User: The target is the bacterial endoribonuclease YoeB: MKNKHFTENGWKDYLFQKQNDREILKKINLLIADICENGTTGIGKPEPLTGRMEGCWSRRINDKDRLVYCMDDDNIYILSCRFHDD

The starting design is a 64-residue minibinder: MSIIEFFEELLEQLEKMKQQSKESTKSFARFFLNMLKKRNKKSPDPRIEKLIKEAEELQEKLDQ

Folding the sequences together gives this model.
Amino acid sequence: MKNKHFTENGWKDYLFQKQNDREILKKINLLIADICENGTTGIGKPEPLTGRMEGCWSRRINDKDRLVYCMDDDNIYILSCRFHDD
Amino acid sequence: MSIIEFFEELLEQLEKMKQQSKESTKSFARFFLNMLKKRNKKSPDPRIEKLIKEAEELQEKLDQ
Repeated sequence: MKNKHFTENGWKDYLFQKQNDREILKKINLLIADICENGTTGIGKPEPLTGRMEGCWSRRINDKDRLVYCMDDDNIYILSCRFHDD
Repeated sequence: MSIIEFFEELLEQLEKMKQQSKESTKSFARFFLNMLKKRNKKSPDPRIEKLIKEAEELQEKLDQ
């Protein structure tokens, strides 16, 4: 079982979705649970970030939004869970 | 977004995290440093070396 950590941006995104779109929040929670169990395989078309194979990945929330996370053997770090321009 | 810009954003996230949870910040700092050092070993870059220094300084403050 892995420990979950939210960065400040990741937590702000999570609260934004919680307040504004219950279905997106449900998908985010399913993805996080799947990541805790499976890591870099599973639902949401997990893809490594381009040019970065050292533990940072994305999963699809919907057509626009992605869940961006990093992980090591014991930890998951949620960096983002909504679309951002940069 | 370039890889350097991505790493700069991760450092910014790490610096902001220290106000949330000390344990989470320590954990992410260790992960981030490992990632930076691995990348720099394969392809040395002065901008990555600077980020390593900054992350190490933050890590030392967290260990106090």

Where do they meet?

Reply: The binder's first helix touches target Thr7, Asn9, Leu49, Cys56 and Leu79. Its second helix lies across target strands carrying His5, Cys70, Asn75 and Tyr77. All structures and effects on binding described here are computed predictions, not laboratory measurements.

User: Would you expect the first step, binder Gln19His, to destabilise the complex?

Reply: No, the complex is predicted to be stabilised. Gln19, in the loop between the binder's helices, has no lasting contact with the target. Histidine rests against target Glu8 and hydrogen-bonds to it through both side chain and backbone, which probably anchors the loop. This design becomes the baseline, the best so far, on which the next change is made.

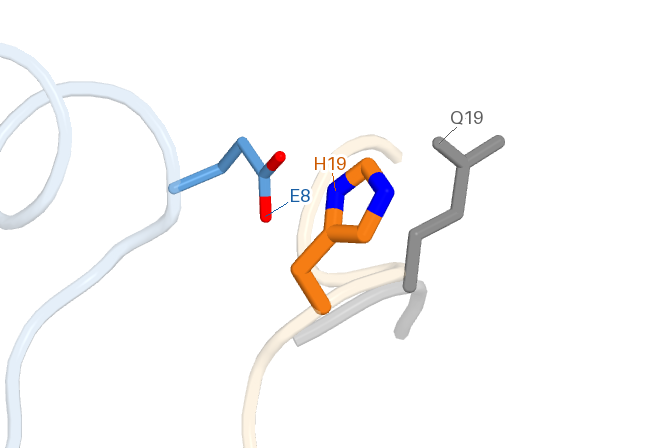
Gln19His beside target Glu8, with the old binder laid onto the new pose, the old side chain gray, the new one orange and target residues blue. These views use one predicted model apiece and draw its polar contacts as dashes; the description keeps to bonds found in a majority of the models.

User: Consider Phe28Met. Does it raise, lower or preserve binding?

Reply: It raises predicted binding. In the second helix, Phe28 touches target Thr7, Tyr77 and Leu79. Methionine keeps Thr7 and Tyr77 and trades Leu79 for target His5 and Phe6, perhaps because a flexible nonpolar chain fits this surface better than a rigid ring. The pose also shifts, moving the binder's N-terminal end from target Leu49 and Thr50 onto Arg52. Met28 joins the baseline.

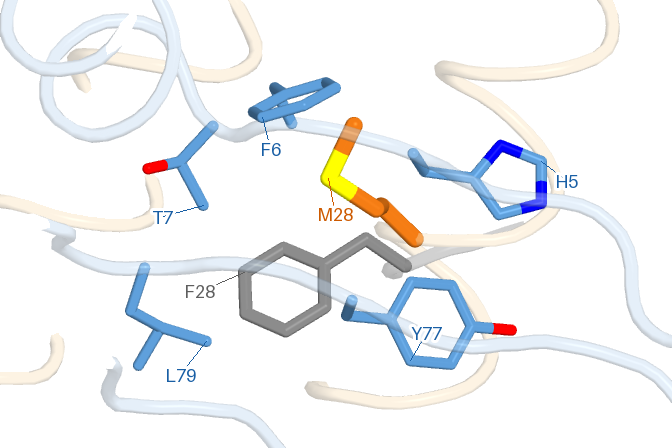
Phe28Met among target His5, Phe6, Thr7, Tyr77 and Leu79.

User: Predict the direction in which Met1Leu shifts affinity.

Reply: Neither direction; predicted affinity is about the same. Both residues lean on target Arg52, and leucine adds a hydrogen bond from its backbone. A bond at a presumably mobile chain end may be worth little. The baseline keeps Met1.

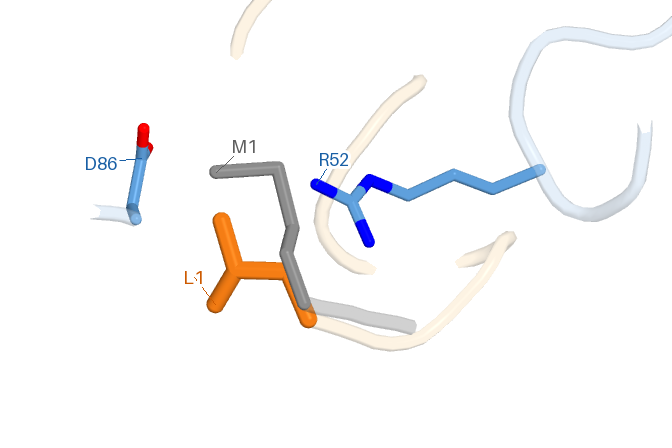
Met1Leu with target Arg52 and Asp86.

User: Would you expect Met17Glu to destabilise the complex?

Reply: Yes, the predicted loss is large. Met17, in the binder's loop, only grazes target Phe6 and Glu8, and glutamate holds no contact. Binder His19 loses its hydrogen bond to target Glu8 and its packing on target Phe6, while binder Gln13 stops packing against target Asn9. A negative charge near Glu8 plausibly pushes the loop away. The change is dropped.

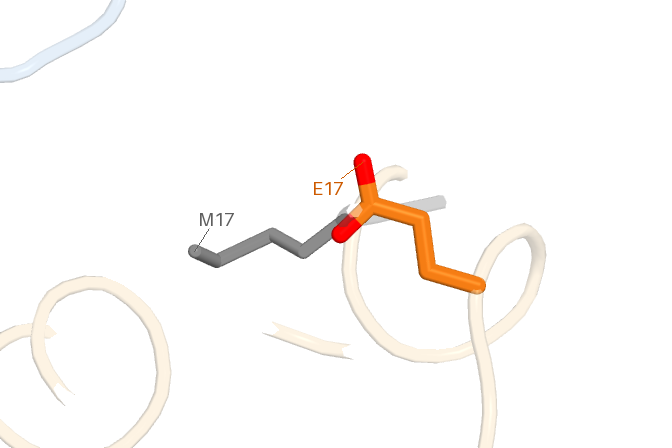
Met17Glu, with the old binder laid onto the new pose.

User: Does Met28Arg raise, lower or preserve binding?

Reply: It lowers predicted binding sharply. Methionine nestles among target His5, Phe6, Thr7 and Tyr77. With arginine there is no reliable placement from which to read contacts, but burying a long, charged side chain there is likely costly. Met28 stays.

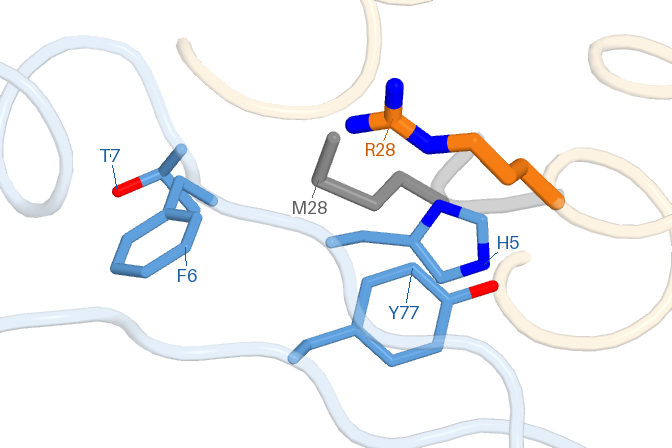
Met28Arg with target His5, Phe6, Thr7 and Tyr77.

User: Which way does Phe32Met shift affinity?

Reply: Downward; predicted affinity drops a long way. Phe32, in the second helix, sits against target Cys70, whereas methionine finds no steady partner. Binder Gln20 comes off target His5 and binder Phe31 off target Met71, although binder His19 gains packing on target Glu8. The ring may help seat its neighbours, and the baseline retains it.

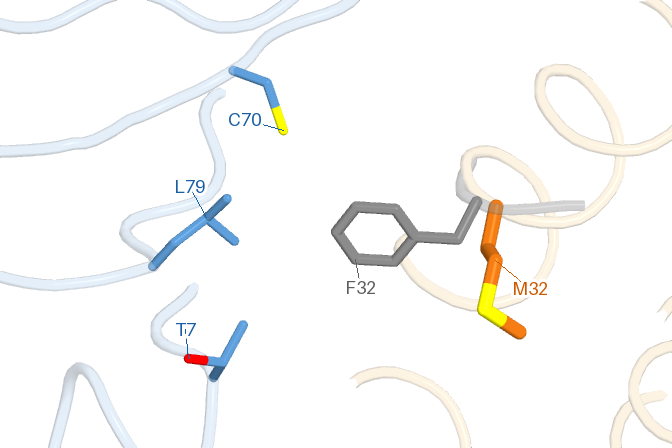
Phe32Met with target Thr7, Cys70 and Leu79.

User: Would Ser2Thr destabilise the complex?

Reply: No, modelled stability stays about the same. Either residue merely brushes target Arg52 from the binder's N-terminus, so the added methyl group seems to have little to do. Ser2 remains.

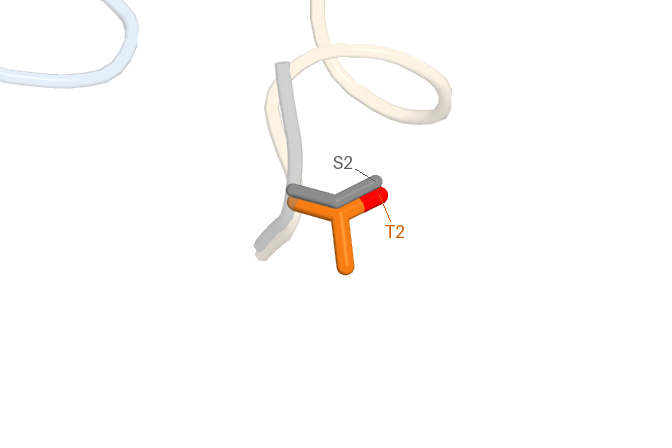
Ser2Thr on the binder.

User: Consider Phe32Leu. What happens to binding?

Reply: It is predicted to fall steeply. Leucine loses the ring's contact with target Cys70. Binder His19 shifts its packing from target Phe6 to Glu8, and binder Gln20 again leaves target His5. Since methionine and leucine both fall short, hydrophobicity alone appears insufficient, and the ring's size and flat shape probably matter. Phe32 stays.

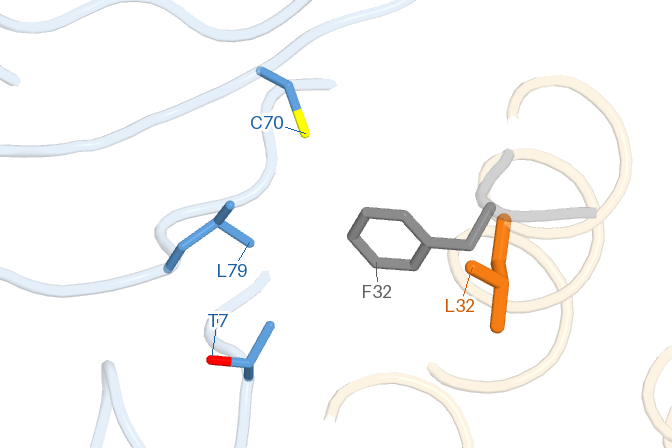
Phe32Leu with target Thr7, Cys70 and Leu79.

User: Predict how Phe6Leu, on the binder, shifts affinity.

Reply: Downward, by a large predicted margin. This first-helix ring lies against target Arg52, Met53 and Leu79, and leucine holds none of them, probably for lack of reach. Binder Met1 also leaves target Arg52, and the backbone of binder Ser27 loses its hydrogen bond to target Tyr77. The baseline keeps phenylalanine.

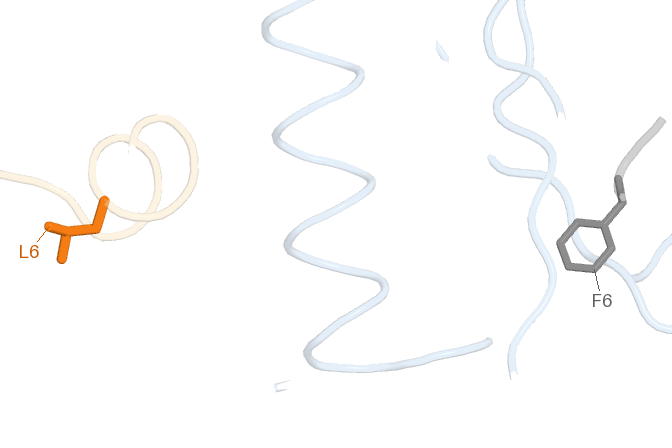
Binder Phe6Leu, with the old binder laid onto the new pose.

User: Would you expect Lys18Tyr to destabilise the complex?

Reply: Yes, severely, according to the prediction. Lys18 only skims target Glu8, and tyrosine makes no lasting contact. Next door in the loop, His19 loses its hydrogen bonds to target Glu8 and the target Phe6 backbone, along with its packing on that Phe6, though binder Met17 gains target Thr7. Lysine's positive charge may help hold the loop near Glu8, or the bulky ring may disturb the loop's shape. Lys18 remains.

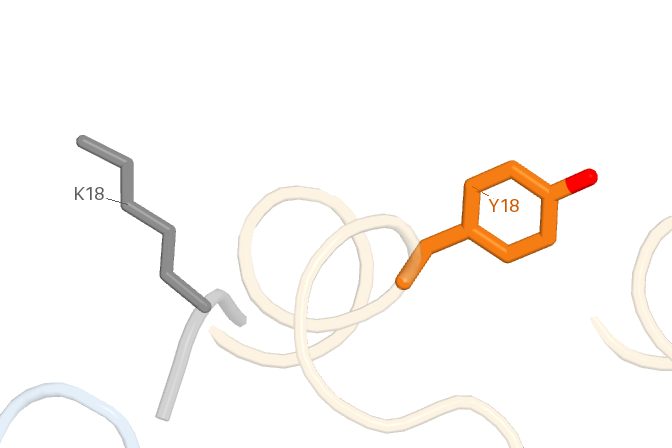
Lys18Tyr, with the old binder laid onto the new pose.

User: Consider Ser27Ile/Arg39Gln. Does this step raise, lower or preserve binding?

Reply: It lowers predicted binding. Both changes lie in the second helix. Ser27 hydrogen-bonds to target Asn75 and Tyr77, while isoleucine, lacking a hydroxyl, simply rests on target His5 and Tyr77. Arg39 lies along target Arg52 and bonds to the backbone there and at Gly51; the shorter glutamine does neither. Binder Phe7 and Met35 gain contact with target Met53, but binder Met1 and His19 lose packing. The missing hydrogen bonds are a likely cause, though neither change can be singled out. Both are dropped.

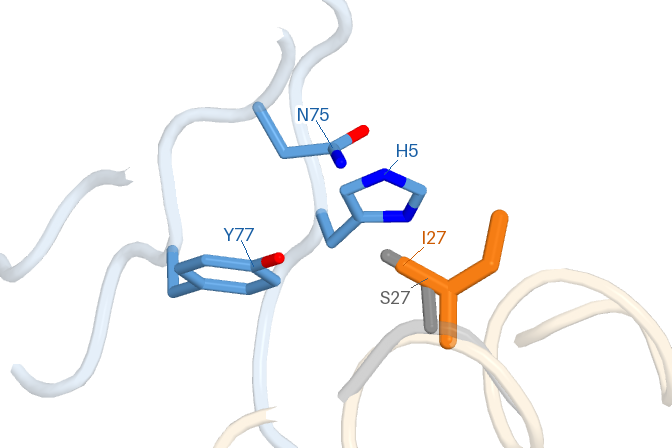
Ser27Ile with target His5, Asn75 and Tyr77.

User: In which direction does Gln13Asn/Lys42Leu move affinity?

Reply: Downward; affinity is expected to drop. From the first helix, Gln13 hydrogen-bonds to target Thr7 and the backbone of Glu8 and Asn9. Asparagine, one carbon shorter, only touches Glu8. In the second helix, Lys42 forms a salt bridge with target Glu54, which leucine cannot replace. Either loss could be responsible, and the baseline is unchanged.

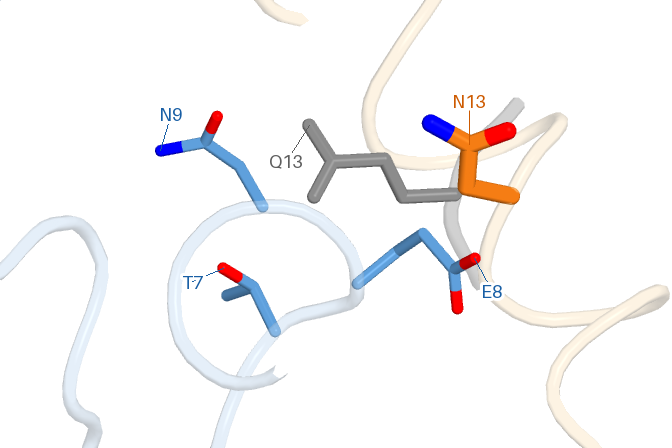
Gln13Asn with target Thr7, Glu8 and Asn9.

User: Would Met1Ile/His19Ala destabilise the complex?

Reply: Yes, it is predicted to be less stable. Isoleucine gives up Met1's contact with target Arg52. Alanine loses His19's hydrogen bonds to target Glu8 and the target Phe6 backbone, plus its packing on target Phe6 and Trp11. Binder Gln20 also leaves target His5. The first step suggests that the histidine matters, but this pair does not isolate it. Neither change is kept.

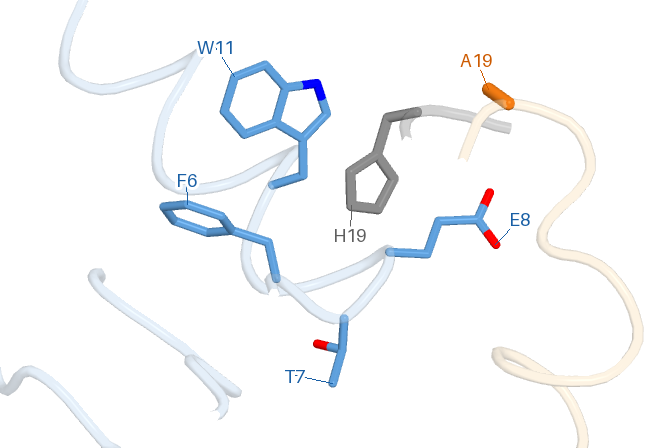
His19Ala with target Phe6, Thr7, Glu8 and Trp11.

User: Consider Met17Ser/Thr25Lys. Does it raise, lower or preserve binding?

Reply: It raises predicted binding. Serine hydrogen-bonds to target Glu8, which methionine hardly reaches. Position 25, in the second helix, has no steady target contact before or after. Binder Phe32 gains target Thr7, and binder Met1 swaps packing on target Arg52 for a backbone hydrogen bond, while binder Gln13 loses its bonds to target Thr7 and Glu8. Serine's new bond is a plausible explanation, but the lysine may contribute. Both enter the baseline.

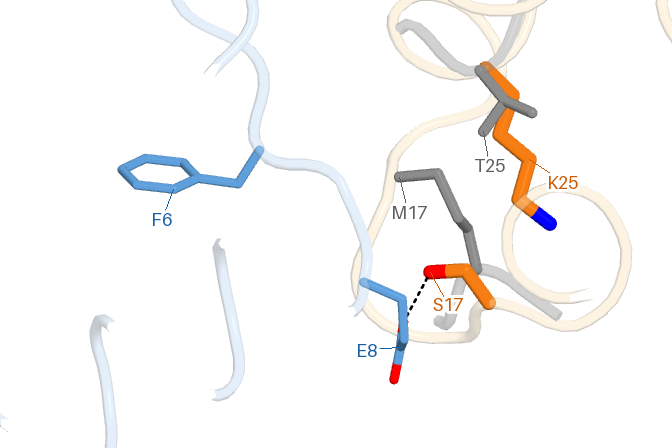
Met17Ser/Thr25Lys with target Phe6 and Glu8.

User: Predict the direction in which Ser17Arg shifts affinity.

Reply: Downward; computed affinity falls. Arginine lies against target Glu8 without serine's hydrogen bond, and binder Phe32 loses target Thr7. Opposite charge is apparently not enough: taken with methionine and glutamate, this suggests that a small, neutral hydrogen-bonding group suits the position. Ser17 stays.

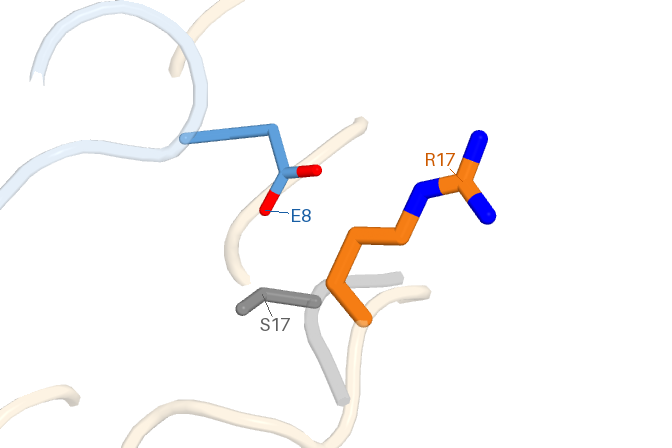
Ser17Arg beside target Glu8.

User: Would you expect Arg39His to destabilise the complex?

Reply: No, predicted stability is about the same. Histidine still lies against target Arg52 and bonds to its backbone, though the bond to target Gly51 goes. Binder Met35 gains target Cys56 as binder Phe32 loses target Cys70. Keeping hold of Arg52 may be sufficient. With no clear gain, Arg39 remains.

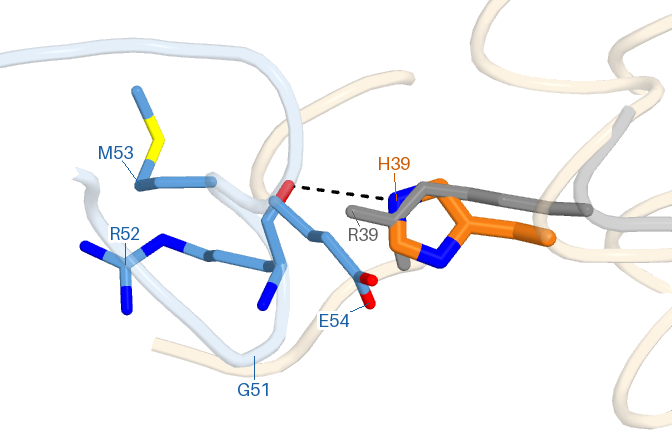
Arg39His with target Gly51, Arg52, Met53 and Glu54.

User: Which design comes out best overall?

Reply: The one carrying Met17Ser/Gln19His/Thr25Lys/Phe28Met. It is predicted to bind far better than the start, with a confidently modelled interface.

Its sequence is: MSIIEFFEELLEQLEKSKHQSKESKKSMARFFLNMLKKRNKKSPDPRIEKLIKEAEELQEKLDQ

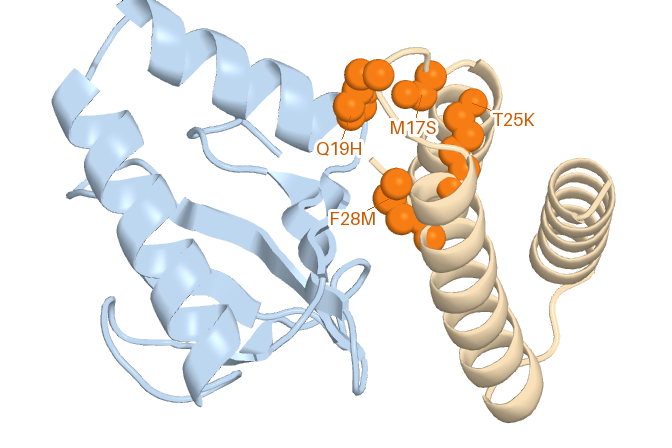
The final complex, with the target pale blue, the binder pale orange and the side chains that differ from the start as orange spheres.

User: What does this target want from a binder?

Reply: The predictions favor a nonpolar core with well-matched shapes. That means phenylalanine at binder position 6 against target Arg52 and Met53, another at 32 against target Thr7, Cys70 and Leu79, and flexible methionine at 28 between target His5 and Tyr77. Binder Phe31 also covers the target's strands, though no step tests it.

Around that core they favor hydrogen bonding, with binder His19 and a small Ser17 engaging target Glu8, and Lys18 kept between them. Paired changes give less direct support to binder Ser27 at target Asn75 and Tyr77, binder Gln13 near target Asn9, and binder Lys42 near target Glu54. Arginine or histidine at binder position 39 can hold the target's Arg52 backbone, and the binder's first two positions tolerate the conservative changes tried alone.

They disfavor replacing the rings at binder positions 6 and 32 with smaller nonpolar chains, arginine at 28, glutamate or arginine at 17, and tyrosine at 18.